The starting design is a nanobody that sits with its framework and CDR3 against a helical stretch of ribosome maturation factor RimM from Desulfovibrionaceae.

Target: MSDRNEAGRGMVLVGTVVKPHGIRGEVCVEHYADSPELFQRGQIVFLGQPRKKNTRLSIRTVRQHKGRLLLTLQGVDDRNAAELLRGAELYVPESQLPELDDGDFYLRDLLGLTVQQADGTELGVLERFFEAPGQITWVVIHPSGREILLPAVDAFVDDIDLESGIITVQPPEGLVELYLAPRSAQKDE

Starting binder: QVQLQESGGGLVQAGGSLRLSCAASGRDFSAIVMGWFRQAPGKEREFVTAIEFRTGDENYADSVKGRFTISRDNAKNTAYLQMNSLKPEDTAVYYCAGLFIDYGTGFTLDLYWGQGTQVTVSS

Predicted structure:
């Protein structure tokens, strides 16, 4: 409940370790950046874990695997060491991020924002995403706890307002109703 | 590419029952959520019910709660709609809809619609 969005000053969350991969210390990372250059050999990243100070590590190897990254990190040489990193967060200094064109956003900047339809109907908070060839899918957590999967393509995303913290979408007709039965008559509350 | 095949529609007297089926077919996909919408003549299409395939969580429109029951068979990628205590107001074309991840098209998430099946409830 406290300070999830108070990442260290000048540090930006760019990925999360999902699981170990194989027996030689690779970790599978869900990344939030459209800039693969952030995850290259020799790149310094900062690893955040509960109850530990952020640890400065270098990336030794990187390869893509099914929409995620497989990394080996300095000092993480086997599956047991990799397993200890499950859930760890990867940060880089904000100064290392490439500048964006007007209107472009890093995907990581969207986490925690409220997703709503054009009519103001709240769909929930953007908690996660996954990237597949040709499409990014958002996982939005509705207040009821239901996970709503949305295709995050230009045709379905109307507006992203980082100042207000609101993402406005227009999903394909029928998609929202499949998750959230329309309520008859209840308004004004 | 995923295709939805609906079946089970027909003519029934008020108070009767029908069971609809919607089978998803294709090469390589996963069903996320499936359900039904309906459209009566001169009216807009409206949500009826849906079920999430992984969790089994069900949603119903208020107008059908207690009378309609949705279920699924994950192995067959098929959803079923049991419609009991049918009323003339339930007369409509029933469209199956579903959200699927299609692994053959690059792991894309898309919404698919069936062709519709007529349900007619006579008074």
């Amino acid at each position: 409940m406290s300070d999830r969005n108070e990442a260290g000053r000048g540090m930006v969350l760019v990925g999360t370790v999902v699981k170990p991969h194989g027996i030689r210390g690779e970790v599978c990372v869900e990344h939030y950046a459209d800039s693969p250059e952030l995850f290259q050999r020799g790149q310094i990243v900062f690893l955040g874990q509960p109850r530990k100070k952020n640890t400065r590590l270098s990336i030794r190897t990187v390869r893509q695997h099914k929409g995620r990254l497989l990394l080996t990190l300095q000092g993480v040489d086997d599956r047991n060491a990799a397993e200890l990193l499950r859930g760890a967060e990867l940060y880089v200094p904000e100064s290392q991020l490439p500048e964006l064109d007007d209107g472009d956003f890093y995907l990581r900047d969207l986490l925690g924002l409220t997703v709503q339809q054009a009519d103001g109907t709240e769909l929930g908070v953007l908690e996660r995403f996954f990237e597949a060839p040709g499409q990014i899918t958002w996982v939005v957590i509705h207040p009821s706890g239901r996970e709503i999967l949305l295709p995050a393509v230009d045709a379905f995303v109307d507006d992203i307002d980082l100042e207000s913290g609101i993402i406005t979408v227009q999903p394909p007709e029928g998609l929202v109703e499949l998750y959230l039965a329309p309520r008859s008559a209840q308004k004004d509350e | 590419q995923v295709q939805l095949q609906e079946s089970g529609g027909g003519l029934v007297q008020a108070g009767g029952s029908l069971r609809l089926s919607c089978a998803a077919s294709g090469r390589d996909f996963s069903a996320i959520v499936m359900g039904w919408f309906r459209q009566a003549p001169g009216k807009e299409r409206e949500f009826v019910t849906a079920i999430e395939f992984r969790t089994g969580d069900e949603n119903y429109a208020d107008s059908v709660k207690g009378r309609f029951t949705i279920s699924r068979d994950n192995a067959k990628n098929t959803a079923y709609l049991q419609m009991n205590s049918l009323k003339p107001e339930d007369t409509a074309v029933y469209y199956c809809a579903g959200l699927f991840i299609d692994y053959g098209t690059g792991f894309t998430l898309d919404l698919y619609w069936g062709q519709g099946t007529q349900v007619t409830v006579s008074s």

Numbering is sequential along each chain, not an antibody scheme. The binder's Val33, Phe37, Ala50, Leu99 and Leu111 cover a greasy patch formed by the target's Leu175, Leu178 and Tyr179, while binder Leu109 hydrogen-bonds through its backbone to target Gln135. Every structure and outcome here is computed, with no measured affinity behind it. Each mutant is compared with the baseline, the best design so far.

Problem: What do G106E and L111I do in CDR3?

Solution: Predicted binding is weaker. Ile111 keeps leucine's contacts with target Gly174 and Leu175 and adds Pro172 and Leu178, while binder position 106 stays peripheral. These contacts do not explain the decline.

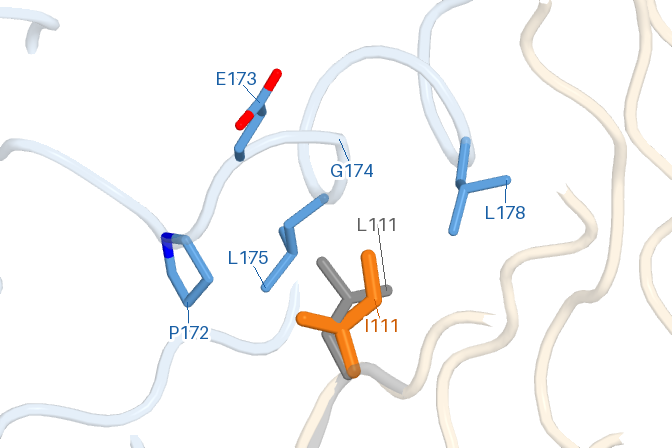
L111I beside target Pro172, Gly174, Leu175 and Leu178, with the old side chain gray, the new one orange and the target blue. Each close-up shows one of several predicted models, with close polar atoms joined by dashes; the discussion ignores those that don't recur across predictions.

Problem: How does CDR3 respond to F107G with T108P?

Solution: The pair is computed to be unfavorable. Binder position 107 has little contact either way, but Pro108 only grazes target Gln135, against which threonine rested. Proline may also constrain the loop awkwardly.

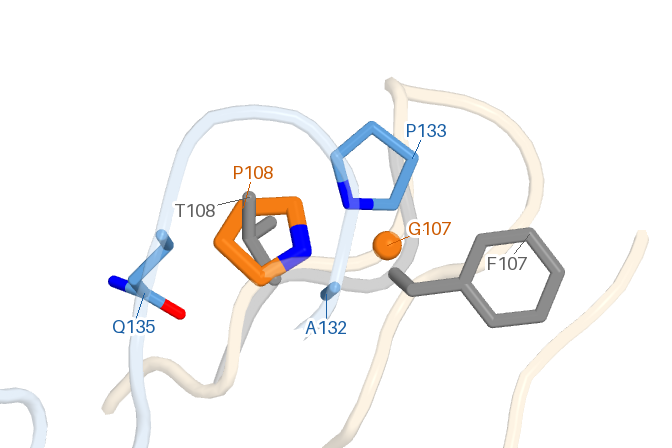
F107G and T108P near target Ala132, Pro133 and Gln135.

Problem: What follows from S30R in CDR1 and E52R in CDR2?

Solution: Predicted affinity rises, and this mutant becomes the baseline. The binder's Ser30 and Glu52 offered little contact. Arg30 hydrogen-bonds to target His31 and the Asp34 backbone. Arg52, despite the like charge of nearby target Arg146, forms a salt bridge with Asp34, lies against Tyr179 and bonds to the Glu147 backbone. Binder Ile32 and Arg54 also engage. Long, positive side chains seem to suit this acidic area, though neither mutation can be credited alone.

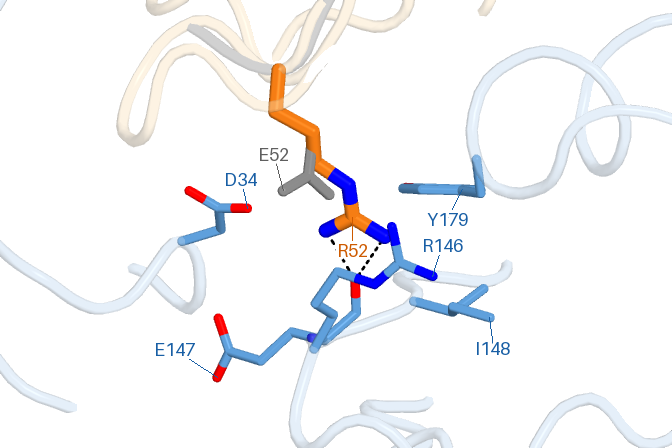
E52R among target Asp34, Arg146, Glu147 and Tyr179.

Problem: What is the effect of D57L in CDR2?

Solution: The calculation strongly disfavors it, finding no reliable binding arrangement. Binder Asp57 only skirts target Arg146, so contacts explain little; its charge may help offset the clustered arginines.

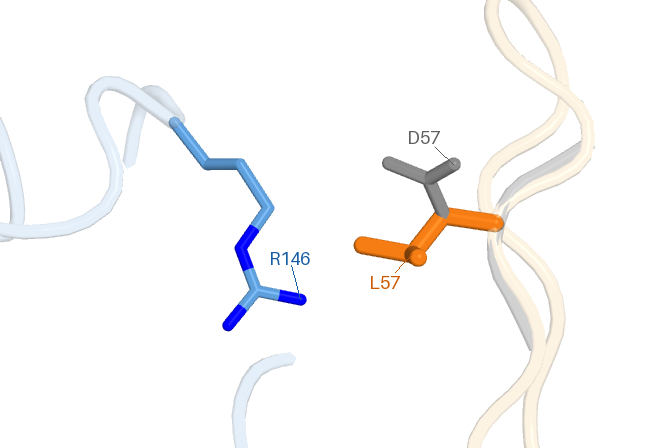
D57L near target Arg146, overlaid on the baseline pose.

Problem: How does R52M fare in CDR2?

Solution: Predicted binding is much weaker, and the pose becomes uncertain. Methionine is long but cannot reproduce arginine's salt bridge to target Asp34 or its hydrogen bonding, suggesting that the polar tip matters.

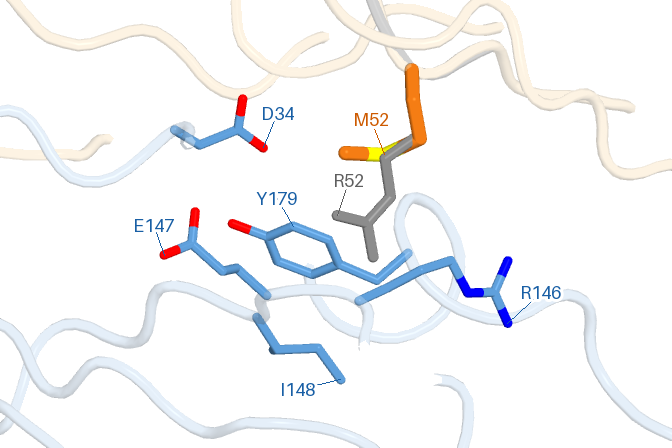
R52M near target Asp34, Arg146 and Glu147, overlaid on the baseline pose.

Problem: What happens with V33M in CDR1 and T105L in CDR3?

Solution: Predicted affinity falls sharply. Met33 meets target Leu178 and Tyr179 as valine did, and binder position 105 remains marginal. Elsewhere, binder Arg45 loses its salt bridge to target Glu173, and binder Arg52 leaves target Arg146. Extra bulk may disturb the fit.

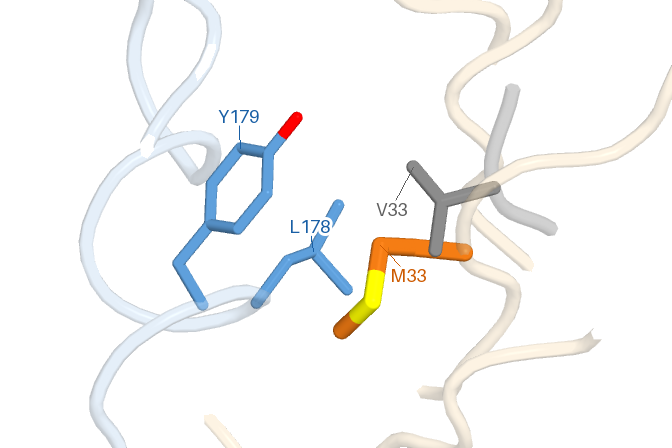
V33M against target Leu178 and Tyr179.

Problem: What do G98I and F107A do in CDR3?

Solution: They are computed to be highly unfavorable, leaving no dependable pose. In this baseline, binder Phe107 rests on target Pro36, Gln40 and Phe130, and alanine lacks that reach. Binder Gly98 lies at the edge of target Leu178, where isoleucine might distort the loop's base. Their effects cannot be separated.

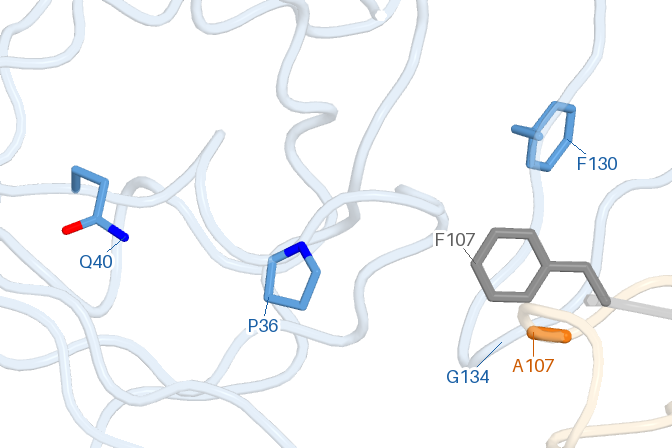
F107A near target Pro36, Gln40 and Phe130.

Problem: How does F107G fare together with T108I?

Solution: The pair is predicted to improve binding and joins the baseline. Gly107 gives up the ring's contacts, but Ile108 settles against target Gln135, which threonine now only brushed. Binder Arg52 gains a hydrogen bond to the target's Tyr179 backbone, while binder Arg30 slips off target His31. The ring is evidently dispensable here. The contrast with the Pro108 mutant may reflect position 108, although the baseline also differs.

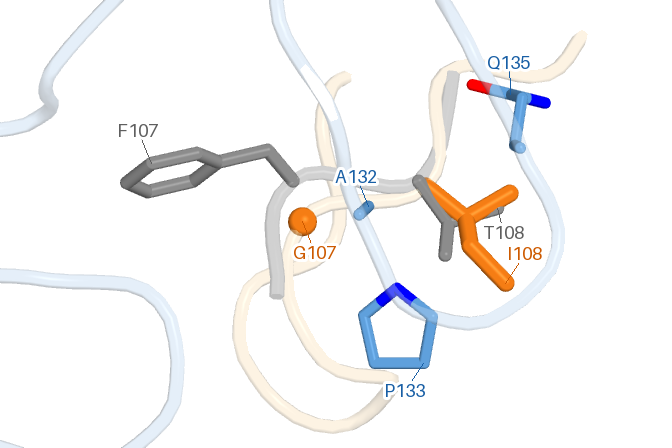
F107G and T108I beside target Ala132, Pro133 and Gln135.

Problem: What follows from R30F in CDR1 and G106D in CDR3?

Solution: Predicted binding is far weaker, with no trustworthy pose. Binder Arg30 forms a salt bridge with target Glu30 in this baseline, which phenylalanine cannot do. Aspartate may also restrict the loop near target Ala132 and Pro133.

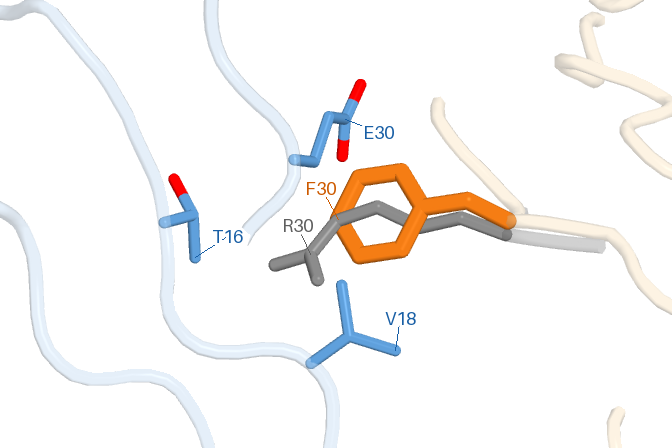
R30F near target Thr16, Val18 and Glu30, overlaid on the baseline pose.

Problem: What about I32L in CDR1 with Y103L in CDR3?

Solution: The calculation disfavors them. Leu32 keeps isoleucine's contact with target Leu149 but loses Tyr179, so side-chain shape may matter. Binder position 103 has no lasting contact either way.

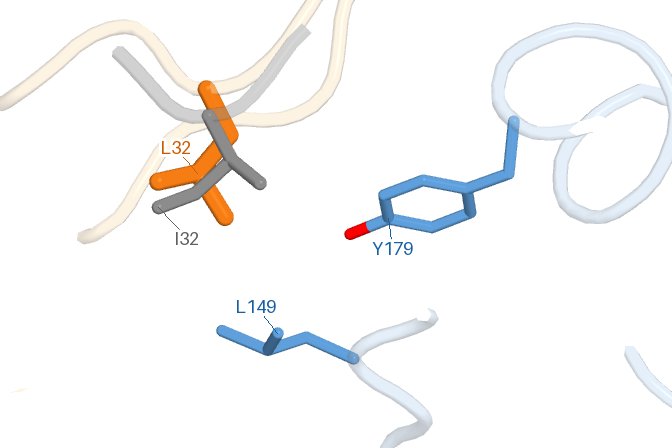
I32L beside target Leu149 and Tyr179.

Problem: How does CDR3 respond to L99D?

Solution: Predicted affinity is about unchanged, and the baseline stays. Aspartate abandons leucine's contacts with target Leu175 and Leu178 but hydrogen-bonds to Tyr179, while binder Leu111 picks up target Leu175. These gains may offset the lost packing and a few losses elsewhere.

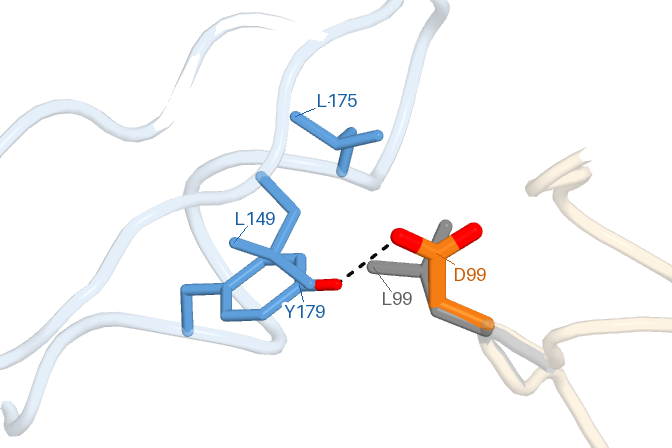
L99D among target Leu149, Leu175 and Tyr179.

Problem: What does R27G do in CDR1?

Solution: The calculation is essentially indifferent, so it is not kept. Neither residue contacts the target consistently, suggesting that positive charge helps only where it finds a partner.

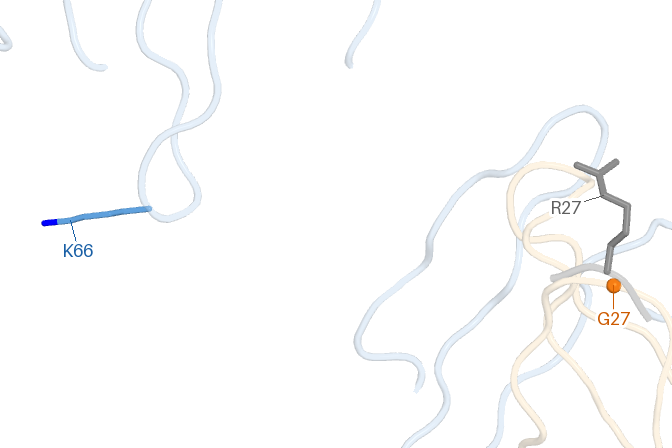
R27G and target Lys66.

Problem: What happens with N59D in CDR2 and G106E in CDR3?

Solution: They are predicted to impair binding. Asp59 trades asparagine's hydrogen bond to the target's Tyr179 backbone for a salt bridge with Arg146, and Glu106 comes to rest on target Pro133. Every mutant with an acid at binder position 106 declines, but always alongside another mutation.

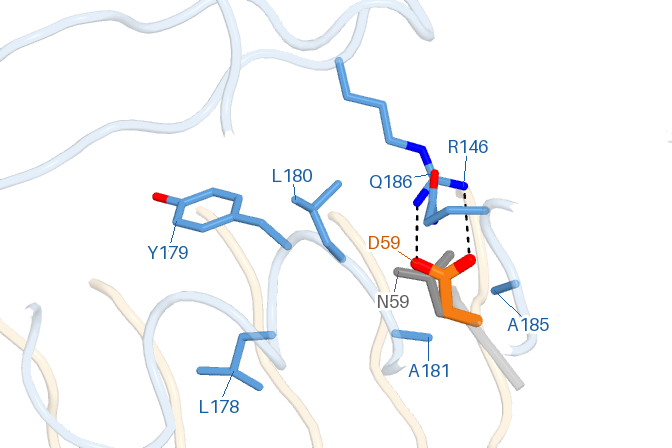
N59D near target Arg146, Tyr179 and Ala181.

Problem: What is the effect of N59Y in CDR2?

Solution: Predicted affinity falls steeply. Tyrosine lies against target Arg146 and Ala181 but loses the bond to the Tyr179 backbone. The pose shifts, with binder Arg52 and Leu109 losing contacts, so the ring is probably too bulky. Both replacements at binder position 59 sacrifice that backbone bond, which may contribute.

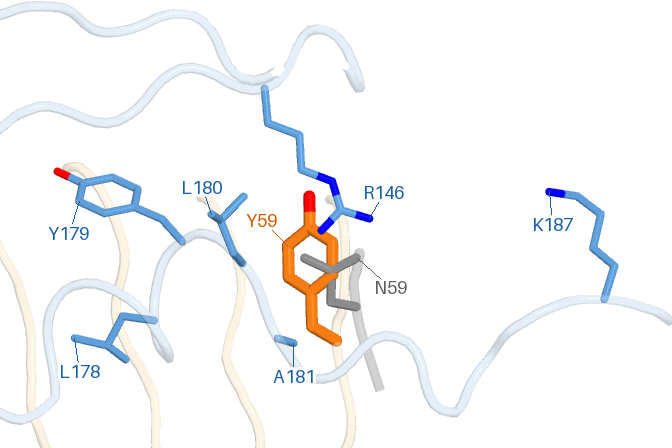
N59Y near target Arg146, Tyr179 and Ala181.

Problem: How does CDR3 respond to L99I?

Solution: It is favored by the calculation and carried forward. Isoleucine touches the same target residues as leucine: Leu175, Leu178 and Tyr179. Binder Leu111 gains target Leu175, while binder Leu109 loses target Leu150. Similar shifts accompany Asp99, so the advantage may come from a branched shape that also preserves the nonpolar packing.

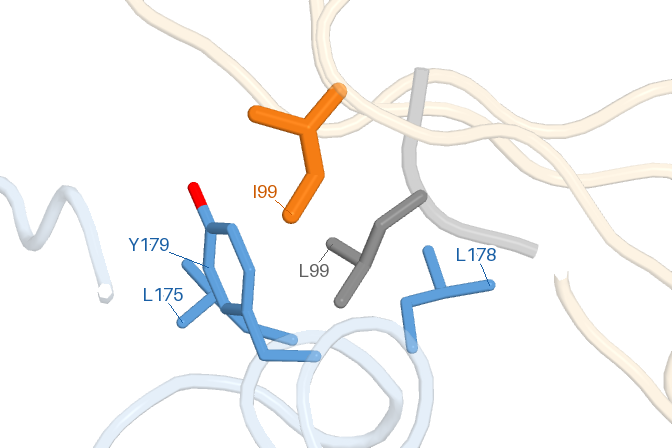
L99I against target Leu175, Leu178 and Tyr179.

Problem: What does L109W do in CDR3?

Solution: It is computed to be very unfavorable. Tryptophan keeps the backbone bond to target Gln135 and adds a hydrogen bond to Thr137, but loses Pro151. Farther away, binder Arg30 leaves target Asp34 and binder Arg54 leaves target His31, suggesting that the large ring displaces other loops.

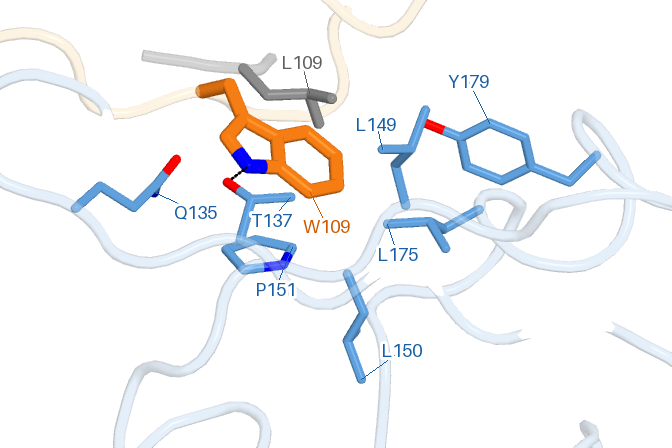
L109W among target Gln135, Thr137, Leu149 and Pro151.

Problem: What follows from R54N in CDR2 and G98I in CDR3?

Solution: Predicted binding is weaker. Binder Arg54 lies along target His31 to Asp34, bonding to the Tyr32 backbone and forming a salt bridge with Asp34. Neither Asn54 nor Ile98 holds any contact, and binder Arg30 and Ile32 also release target Asp34. Losing the arginine is a plausible cause, though G98I may contribute.

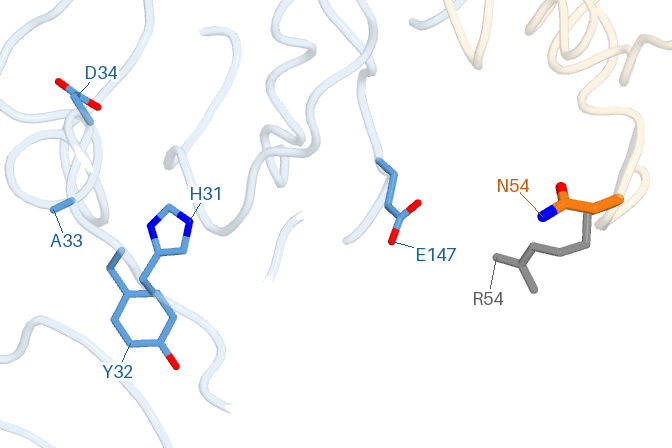
R54N near target His31, Tyr32, Ala33 and Asp34.

The best design carries S30R, E52R, L99I, F107G and T108I. It has a confidently modelled interface and much stronger predicted binding than the start.

Final binder: QVQLQESGGGLVQAGGSLRLSCAASGRDFRAIVMGWFRQAPGKEREFVTAIRFRTGDENYADSVKGRFTISRDNAKNTAYLQMNSLKPEDTAVYYCAGIFIDYGTGGILDLYWGQGTQVTVSS

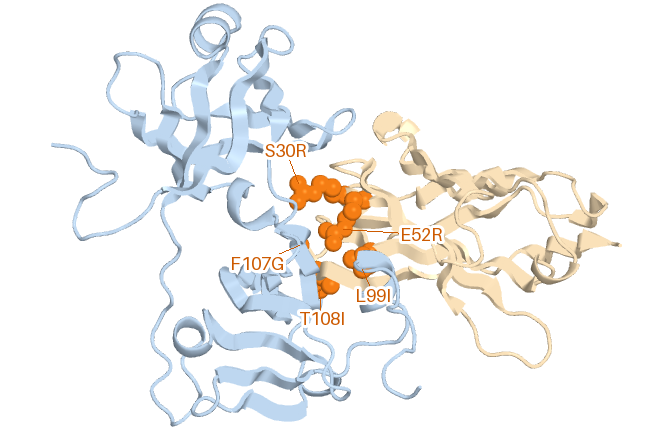
The final complex, with the target pale blue, the binder pale orange and the mutated side chains as orange spheres.

The predictions favor a binder that covers the target's Leu175, Leu178 and Tyr179 with nonpolar side chains: Val33, Leu111 and preferably isoleucine at 99, backed by framework Phe37 and Phe47. They favor arginines at binder positions 30, 52 and 54, reaching the target's Asp34 region and the backbone of Glu147 and Tyr179. Nearby, the binder's Asp57 and compact, polar Asn59 are best retained. Beside target Gln135 and Leu149, the preferred binder residues are Gly107, Ile108 and Leu109.

The calculations argue against large rings at binder positions 59 and 109 and uncharged replacements for Arg52. Less certainly, since they appear only in pairs, they disfavor acids at 106, proline at 108 and added bulk at 33 or 98.